A phenylalanine, large and aromatic, sits on the N-terminal loop of our target, a bacterial GAF domain-containing protein. From there the binding site runs along a leucine-rich helix to a polar loop.

The target sequence is: MFTAQDDLKLALRGLLDQEYDVTANSANFGSLLYHSLPDLNWVGFYWLQDNELVLGAFQGKPACVRIPLGRGVCGTAAATQEPQIVADVHAFPGHIACDADSRSELVLPVIVNNSLLGVLDLDSPIANRFDSQTVTLVSDLLSIWCAHQYANI

The starting design, a 71-residue minibinder, is: NMPPAARLRLVQTLYRLIDAAYRRHLKYNGDDKSERAIKKAARYRALLASLKAKIAELKRAVVEDRRRRGQ

Modelled complex:
Amino acid sequence: MFTAQDDLKLALRGLLDQEYDVTANSANFGSLLYHSLPDLNWVGFYWLQDNELVLGAFQGKPACVRIPLGRGVCGTAAATQEPQIVADVHAFPGHIACDADSRSELVLPVIVNNSLLGVLDLDSPIANRFDSQTVTLVSDLLSIWCAHQYANI
Amino acid sequence: NMPPAARLRLVQTLYRLIDAAYRRHLKYNGDDKSERAIKKAARYRALLASLKAKIAELKRAVVEDRRRRGQ
């Protein structure tokens, strides 16, 4: 019948339709995630500029503006180019506490044509918030976003 | 796997978010005759119609689910 994944995909495609500005589309994607998935306290992008991540569009409290590669959860996702699924940020080596209320974190590298562009970061005040179903959902939504944003590839 | 009532709440939330985006588009771009602005408005209308139909279907599923749980 219906799935939450299909509903969110439909909404995302609608928000993106007829628009290709990366700032606008990343802002609306983050806003959709922030308001549609329960128990998130931060959602946003960091974009790779040279050898560091620079804050992009987000929802939540003010955040770190620049994150060196390899530092914290976001920097680790960028350096390894692998998703980071952290059940408890207080147990993560080298965690940078941008928001004291965050307990779990999901960071997905944004990779297009084998090139790292940045990361998508989701924080929750609840430990272990990012189960496999949520990771799959957000990963699929990010794939849709990337395909739309960079459709001529 | 989400219960029908939780799915209804999600789709209702999505409807409100899309409707807000649509109303803002109309407020600032409703008189714009460009193909991009006209297509965006039409796409919002189609999406809202689809979400509204899903809400109606999920409301029926909530009633059906409550009957089953009452047994």

Every structure and outcome here is a computer prediction, untested by experiment. Each candidate makes one change to the baseline, meaning the best design so far. Changes are always in the binder, which lays two helices against the target.

Is L47H expected to let the binder engage the target more strongly?

Prediction: No, less strongly. In the binder's second helix, L47 rests against target L10. With histidine there, the complex has no reliable modelled arrangement. A polar ring is probably a poor partner for the target's leucine, and we keep L47.

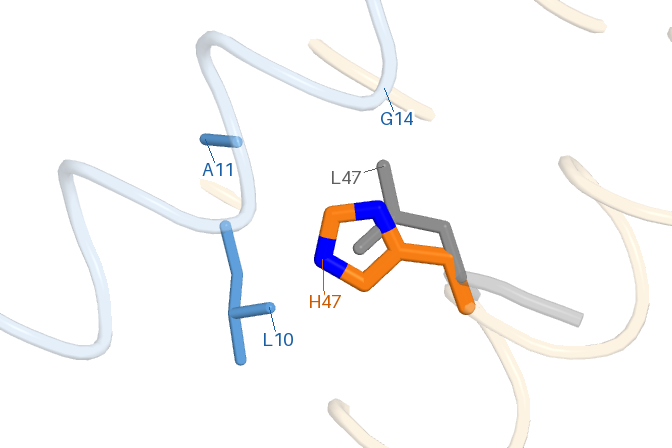
L47H beside target L10, A11 and G14, with the old side chain gray, the new one orange and target residues blue. The close-ups each come from a single predicted structure, whose polar contacts are dashed; only those that persist from model to model count as bonds in the text.

Is the L47F variant predicted to bind more tightly than the baseline?

Prediction: No, less tightly. Phenylalanine offers target L10 a hydrophobic partner, yet this binder cannot be placed with confidence either. Since both rings fare worse, shape may matter here beyond polarity. Leucine stays.

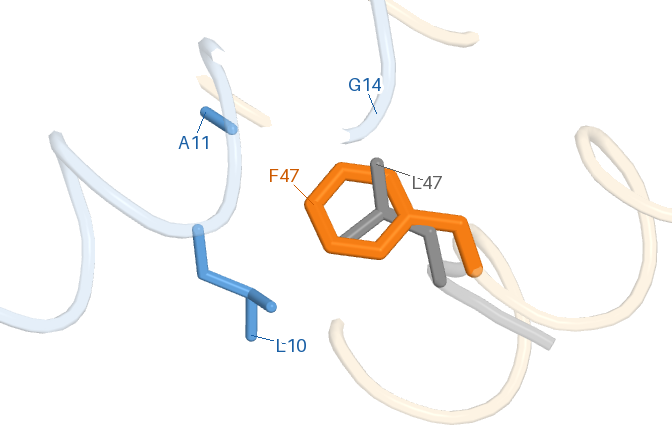
L47F with target L10, A11 and G14.

Is predicted binding lost with S50H?

Prediction: No, it's gained. Binder S50, on the second helix, only grazes target L10. Histidine settles against that leucine and hydrogen-bonds to target D7, which binder K54 now also leans on. The longer reach seems to outweigh losses elsewhere: binder M2 and L14 leave target A4 and A11, respectively, and binder R7 loses its hydrogen bond to the backbone of target F2. S50H joins the baseline.

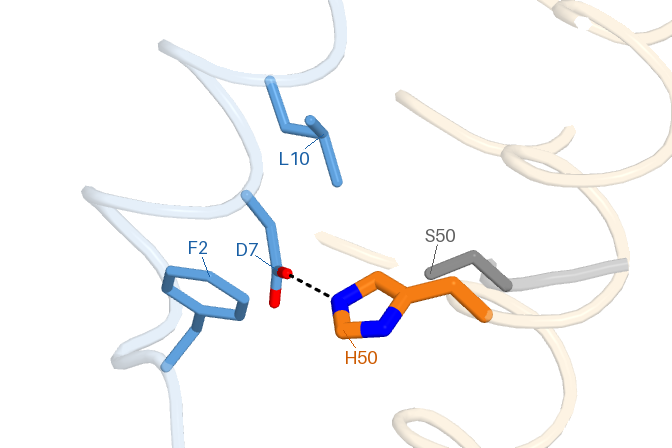
S50H among target F2, D7 and L10.

How does K54H alter the way the binder recognises the target?

Prediction: Recognition improves greatly. One turn beyond H50, the baseline's K54 simply lies against target D7. Histidine keeps that contact, touches target T3, and hydrogen-bonds to both D7 and the backbone of target F2. Its compact ring probably holds its polar atoms where those partners can reach them. K54H is carried forward.

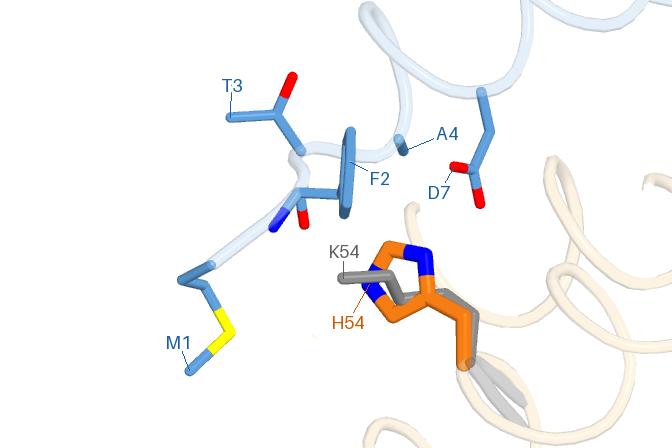
K54H with target M1, F2, T3, A4 and D7.

Will R7Q strengthen the binder's modelled hold on the target?

Prediction: Yes, it holds more strongly. In the current baseline, R7 on the first helix sits against target A4. Glutamine does the same and adds a hydrogen bond to that alanine's backbone. A shorter, neutral amide appears to suit this spot, and R7Q enters the baseline.

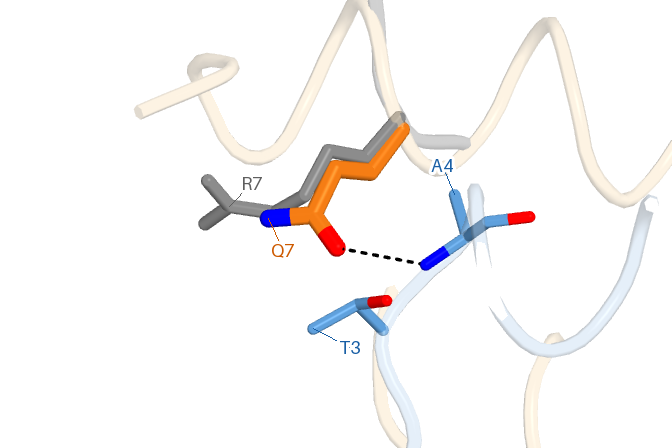
R7Q next to target T3 and A4.

Is the K39A variant expected to bind more tightly than the baseline?

Prediction: No, about as tightly. Binder K39, in the second helix, touches target Q18, and so does alanine. That suggests lysine's long chain and charged tip contribute little here. The baseline keeps K39.

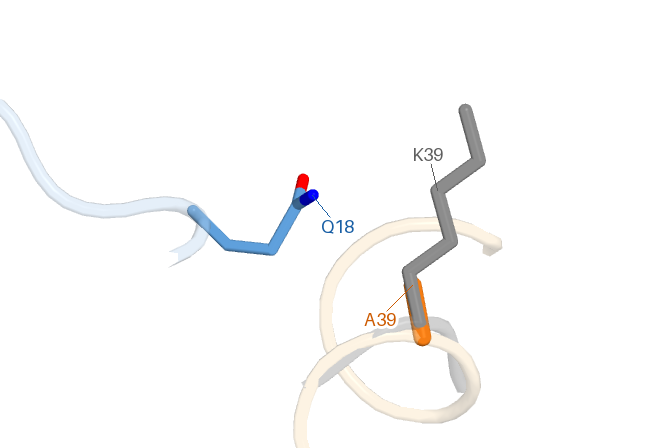
K39A beside target Q18.

Is modelled binding lost with K40L?

Prediction: Yes, binding declines. From the second helix, binder K40 hydrogen-bonds to the backbone of target G14, L15 and D17 while lying along D17 and Q18. Leucine has no side-chain donor and retains only the packing against D17. Nearby, binder R36 loses its salt bridge to target E19, and binder K39 and R43 part from target Q18 and R13, respectively. We keep K40.

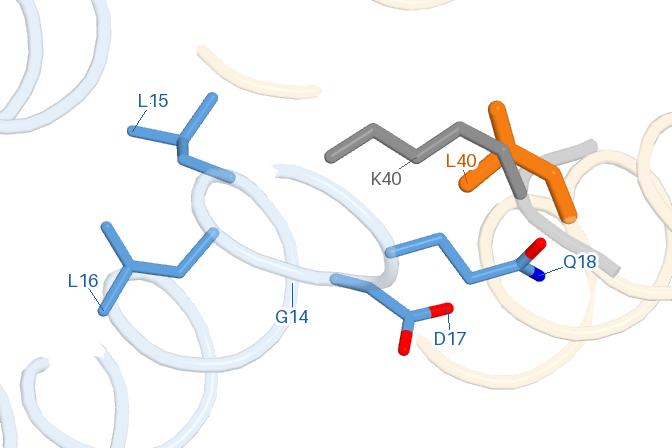
K40L with the target stretch from G14 to Q18.

How does K40V affect recognition of the target?

Prediction: Recognition worsens. Valine touches target Q18 but makes none of lysine's hydrogen bonds, and binder R43 again leaves target R13. Backbone carbonyls at the end of a helix often welcome a positive charge, which may explain why a hydrophobic side chain falls short here. The baseline stands.

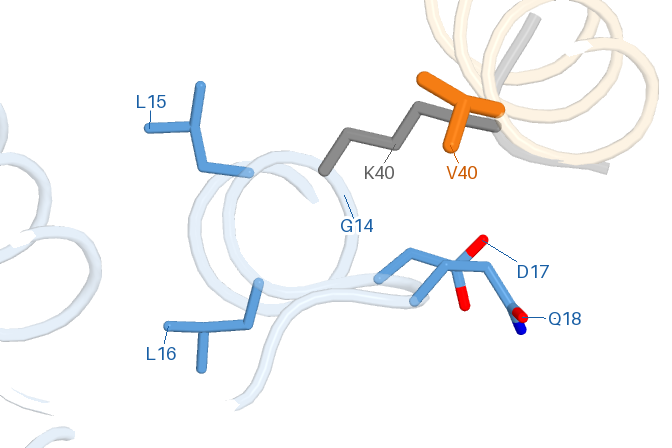
K40V alongside target G14, L15, L16, D17 and Q18.

Is Q7L predicted to let the binder engage the target more strongly?

Prediction: No, far less strongly. Leucine is close to glutamine in size, but it cannot hydrogen-bond to the backbone of target A4 and hardly reaches that residue. Binder V11 also loses contact with target D7. The amide may help seat the first helix, and Q7 stays.

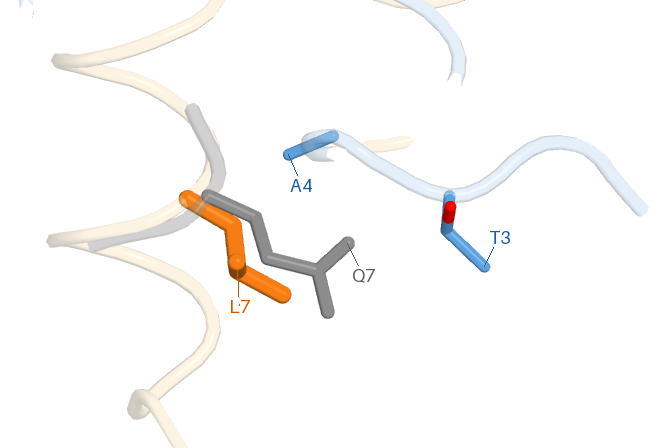
Q7L near target T3 and A4.

Is computed binding tighter for L14R than for the baseline?

Prediction: No, it's much weaker. Binder L14, on the first helix, nestles against target D7 and L8. Arginine might look like a partner for that aspartate, but it yields no dependable model of the complex. The likely cost is forcing a long, charged side chain into a close-packed spot. We retain L14.

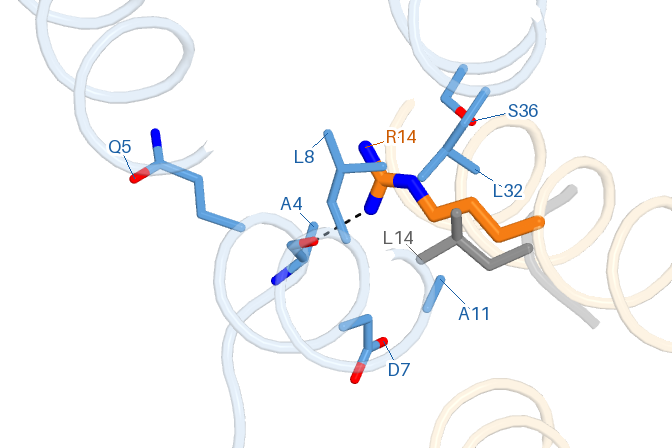
L14R amid target residues including A4, D7, L8 and A11.

Is predicted binding lost with G70A?

Prediction: No, it's preserved. This position lies in the binder's C-terminal loop, where neither glycine nor alanine makes lasting contact with the target. An extra methyl group presumably has nothing to act on, so the baseline is unchanged.

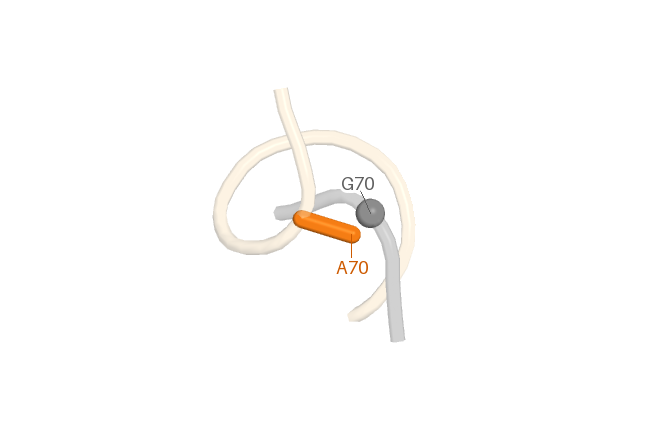
G70A, with no target residue close enough to be drawn.

How does L10Y alter the way the binder recognises the target?

Prediction: Recognition worsens sharply. The binder's own L10, in its first helix, touches target A4 and S36. Tyrosine keeps both and adds target L8, while binder L47 picks up target A11. However, binder Q7 loses both its hydrogen bond and its packing with target A4. The bulky ring may dislodge an interaction worth more than those it adds. Leucine remains.

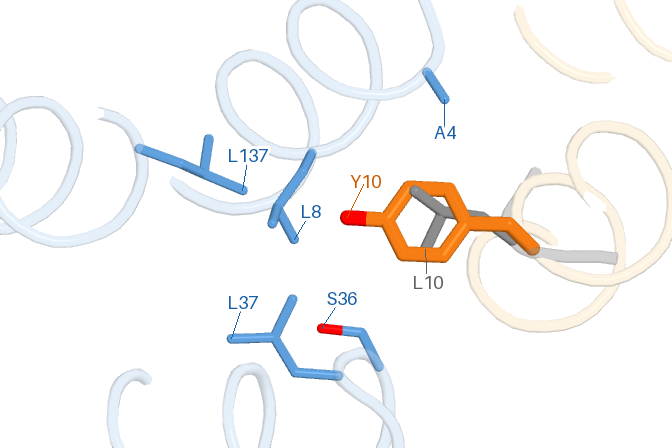
L10Y with target A4, L8, S36, L37 and L137.

Will K40Y give stronger modelled engagement with the target?

Prediction: No, much weaker. Tyrosine merely brushes target D17 and Q18, and lysine's bonds to the backbone disappear. Binder R36 gains a hydrogen bond to target Q18 but loses its salt bridge to target E19, while binder K39 and R43 let go of target Q18 and R13. A hydroxyl on a rigid ring apparently cannot stand in for a flexible, charged amine. K40 stays.

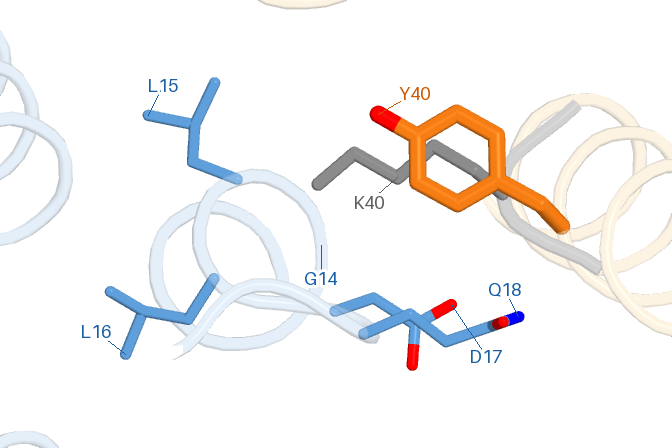
K40Y beside target residues G14 through Q18.

Is the R43K variant predicted to bind more tightly than the baseline?

Prediction: No, about as tightly. Binder R43, on the second helix, lies against target R13 and D17 and forms a salt bridge with the latter. Lysine touches target G14 and D17 without that bridge. Perhaps a positive charge near the aspartate is enough. We stay with R43.

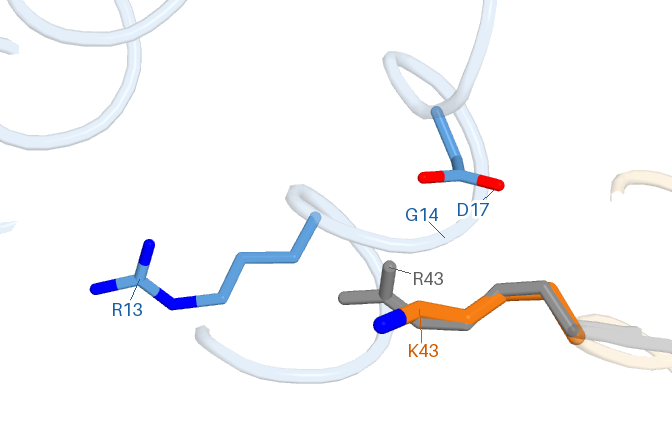
R43K among target R13, G14 and D17.

Is computed binding lost with E57L?

Prediction: No, it's preserved. In the baseline, E57 on the second helix touches target M1, whereas leucine finds no consistent partner. Chain ends are often mobile, so this contact may be worth little. The change is not adopted.

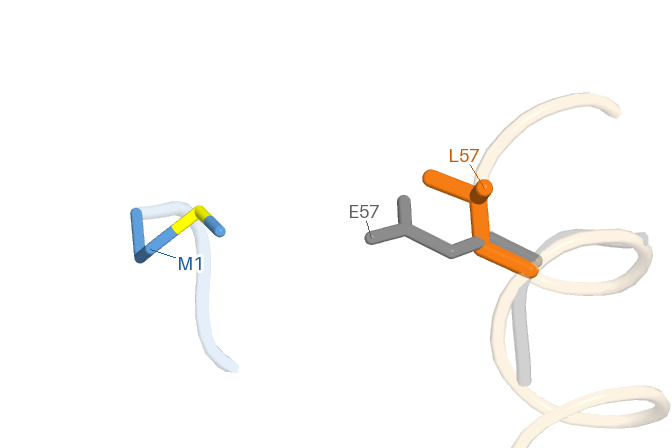
E57L with target M1.

How does H54R affect recognition of the target?

Prediction: Recognition is essentially unchanged. Like histidine, arginine lies against target F2 and D7 and hydrogen-bonds to the F2 backbone. It gives up target T3 and swaps the hydrogen bond to D7 for a salt bridge, while binder R43 and L47 gain contacts with target G14 and A11, respectively. Both side chains seem able to do the same bridging job, and H54 remains.

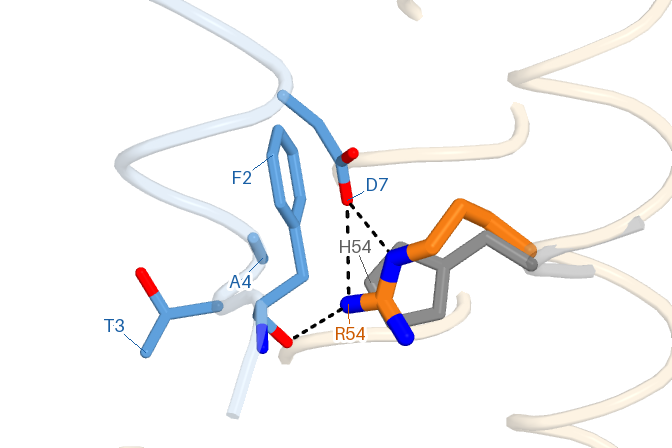
H54R next to target F2, T3, A4 and D7.

The best design overall is R7Q/S50H/K54H, which ranks far above the start and has a confidently predicted interface.

Its sequence is: NMPPAAQLRLVQTLYRLIDAAYRRHLKYNGDDKSERAIKKAARYRALLAHLKAHIAELKRAVVEDRRRRGQ

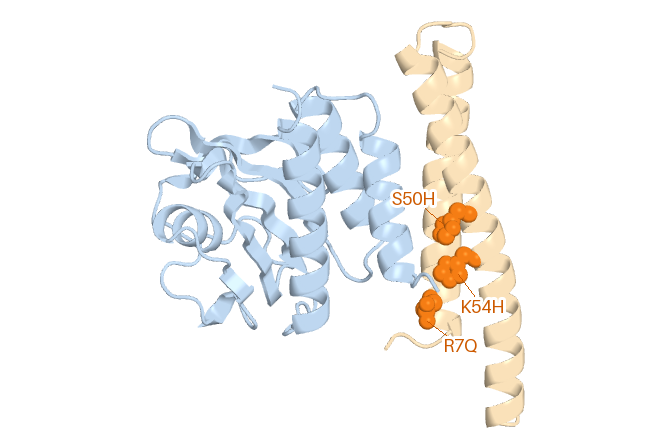
The whole final complex, with the target pale blue, the binder pale orange and the R7Q/S50H/K54H side chains as orange spheres.

For this target, the predictions favor snug hydrophobic packing flanked by well-placed hydrogen bonds. Near the target's N-terminus, they prefer glutamine at binder position 7 for the backbone of target A4, and histidine at 50 for target D7 and L10. Position 54 does best with a side chain that bonds to both target D7 and the F2 backbone, as histidine and arginine do. At the other end of the site, lysine is the preferred residue at binder position 40, bonding to the backbone of target G14, L15 and D17.

In between, the predictions favor leucine at binder positions 10, 14 and 47. They argue against tyrosine at 10, arginine at 14 and rings at 47, and against trading the hydrogen bonds at 7 or 40 for hydrophobic bulk. Binder positions 39, 43, 57 and 70 tolerate the one change tried at each, with no clear predicted gain.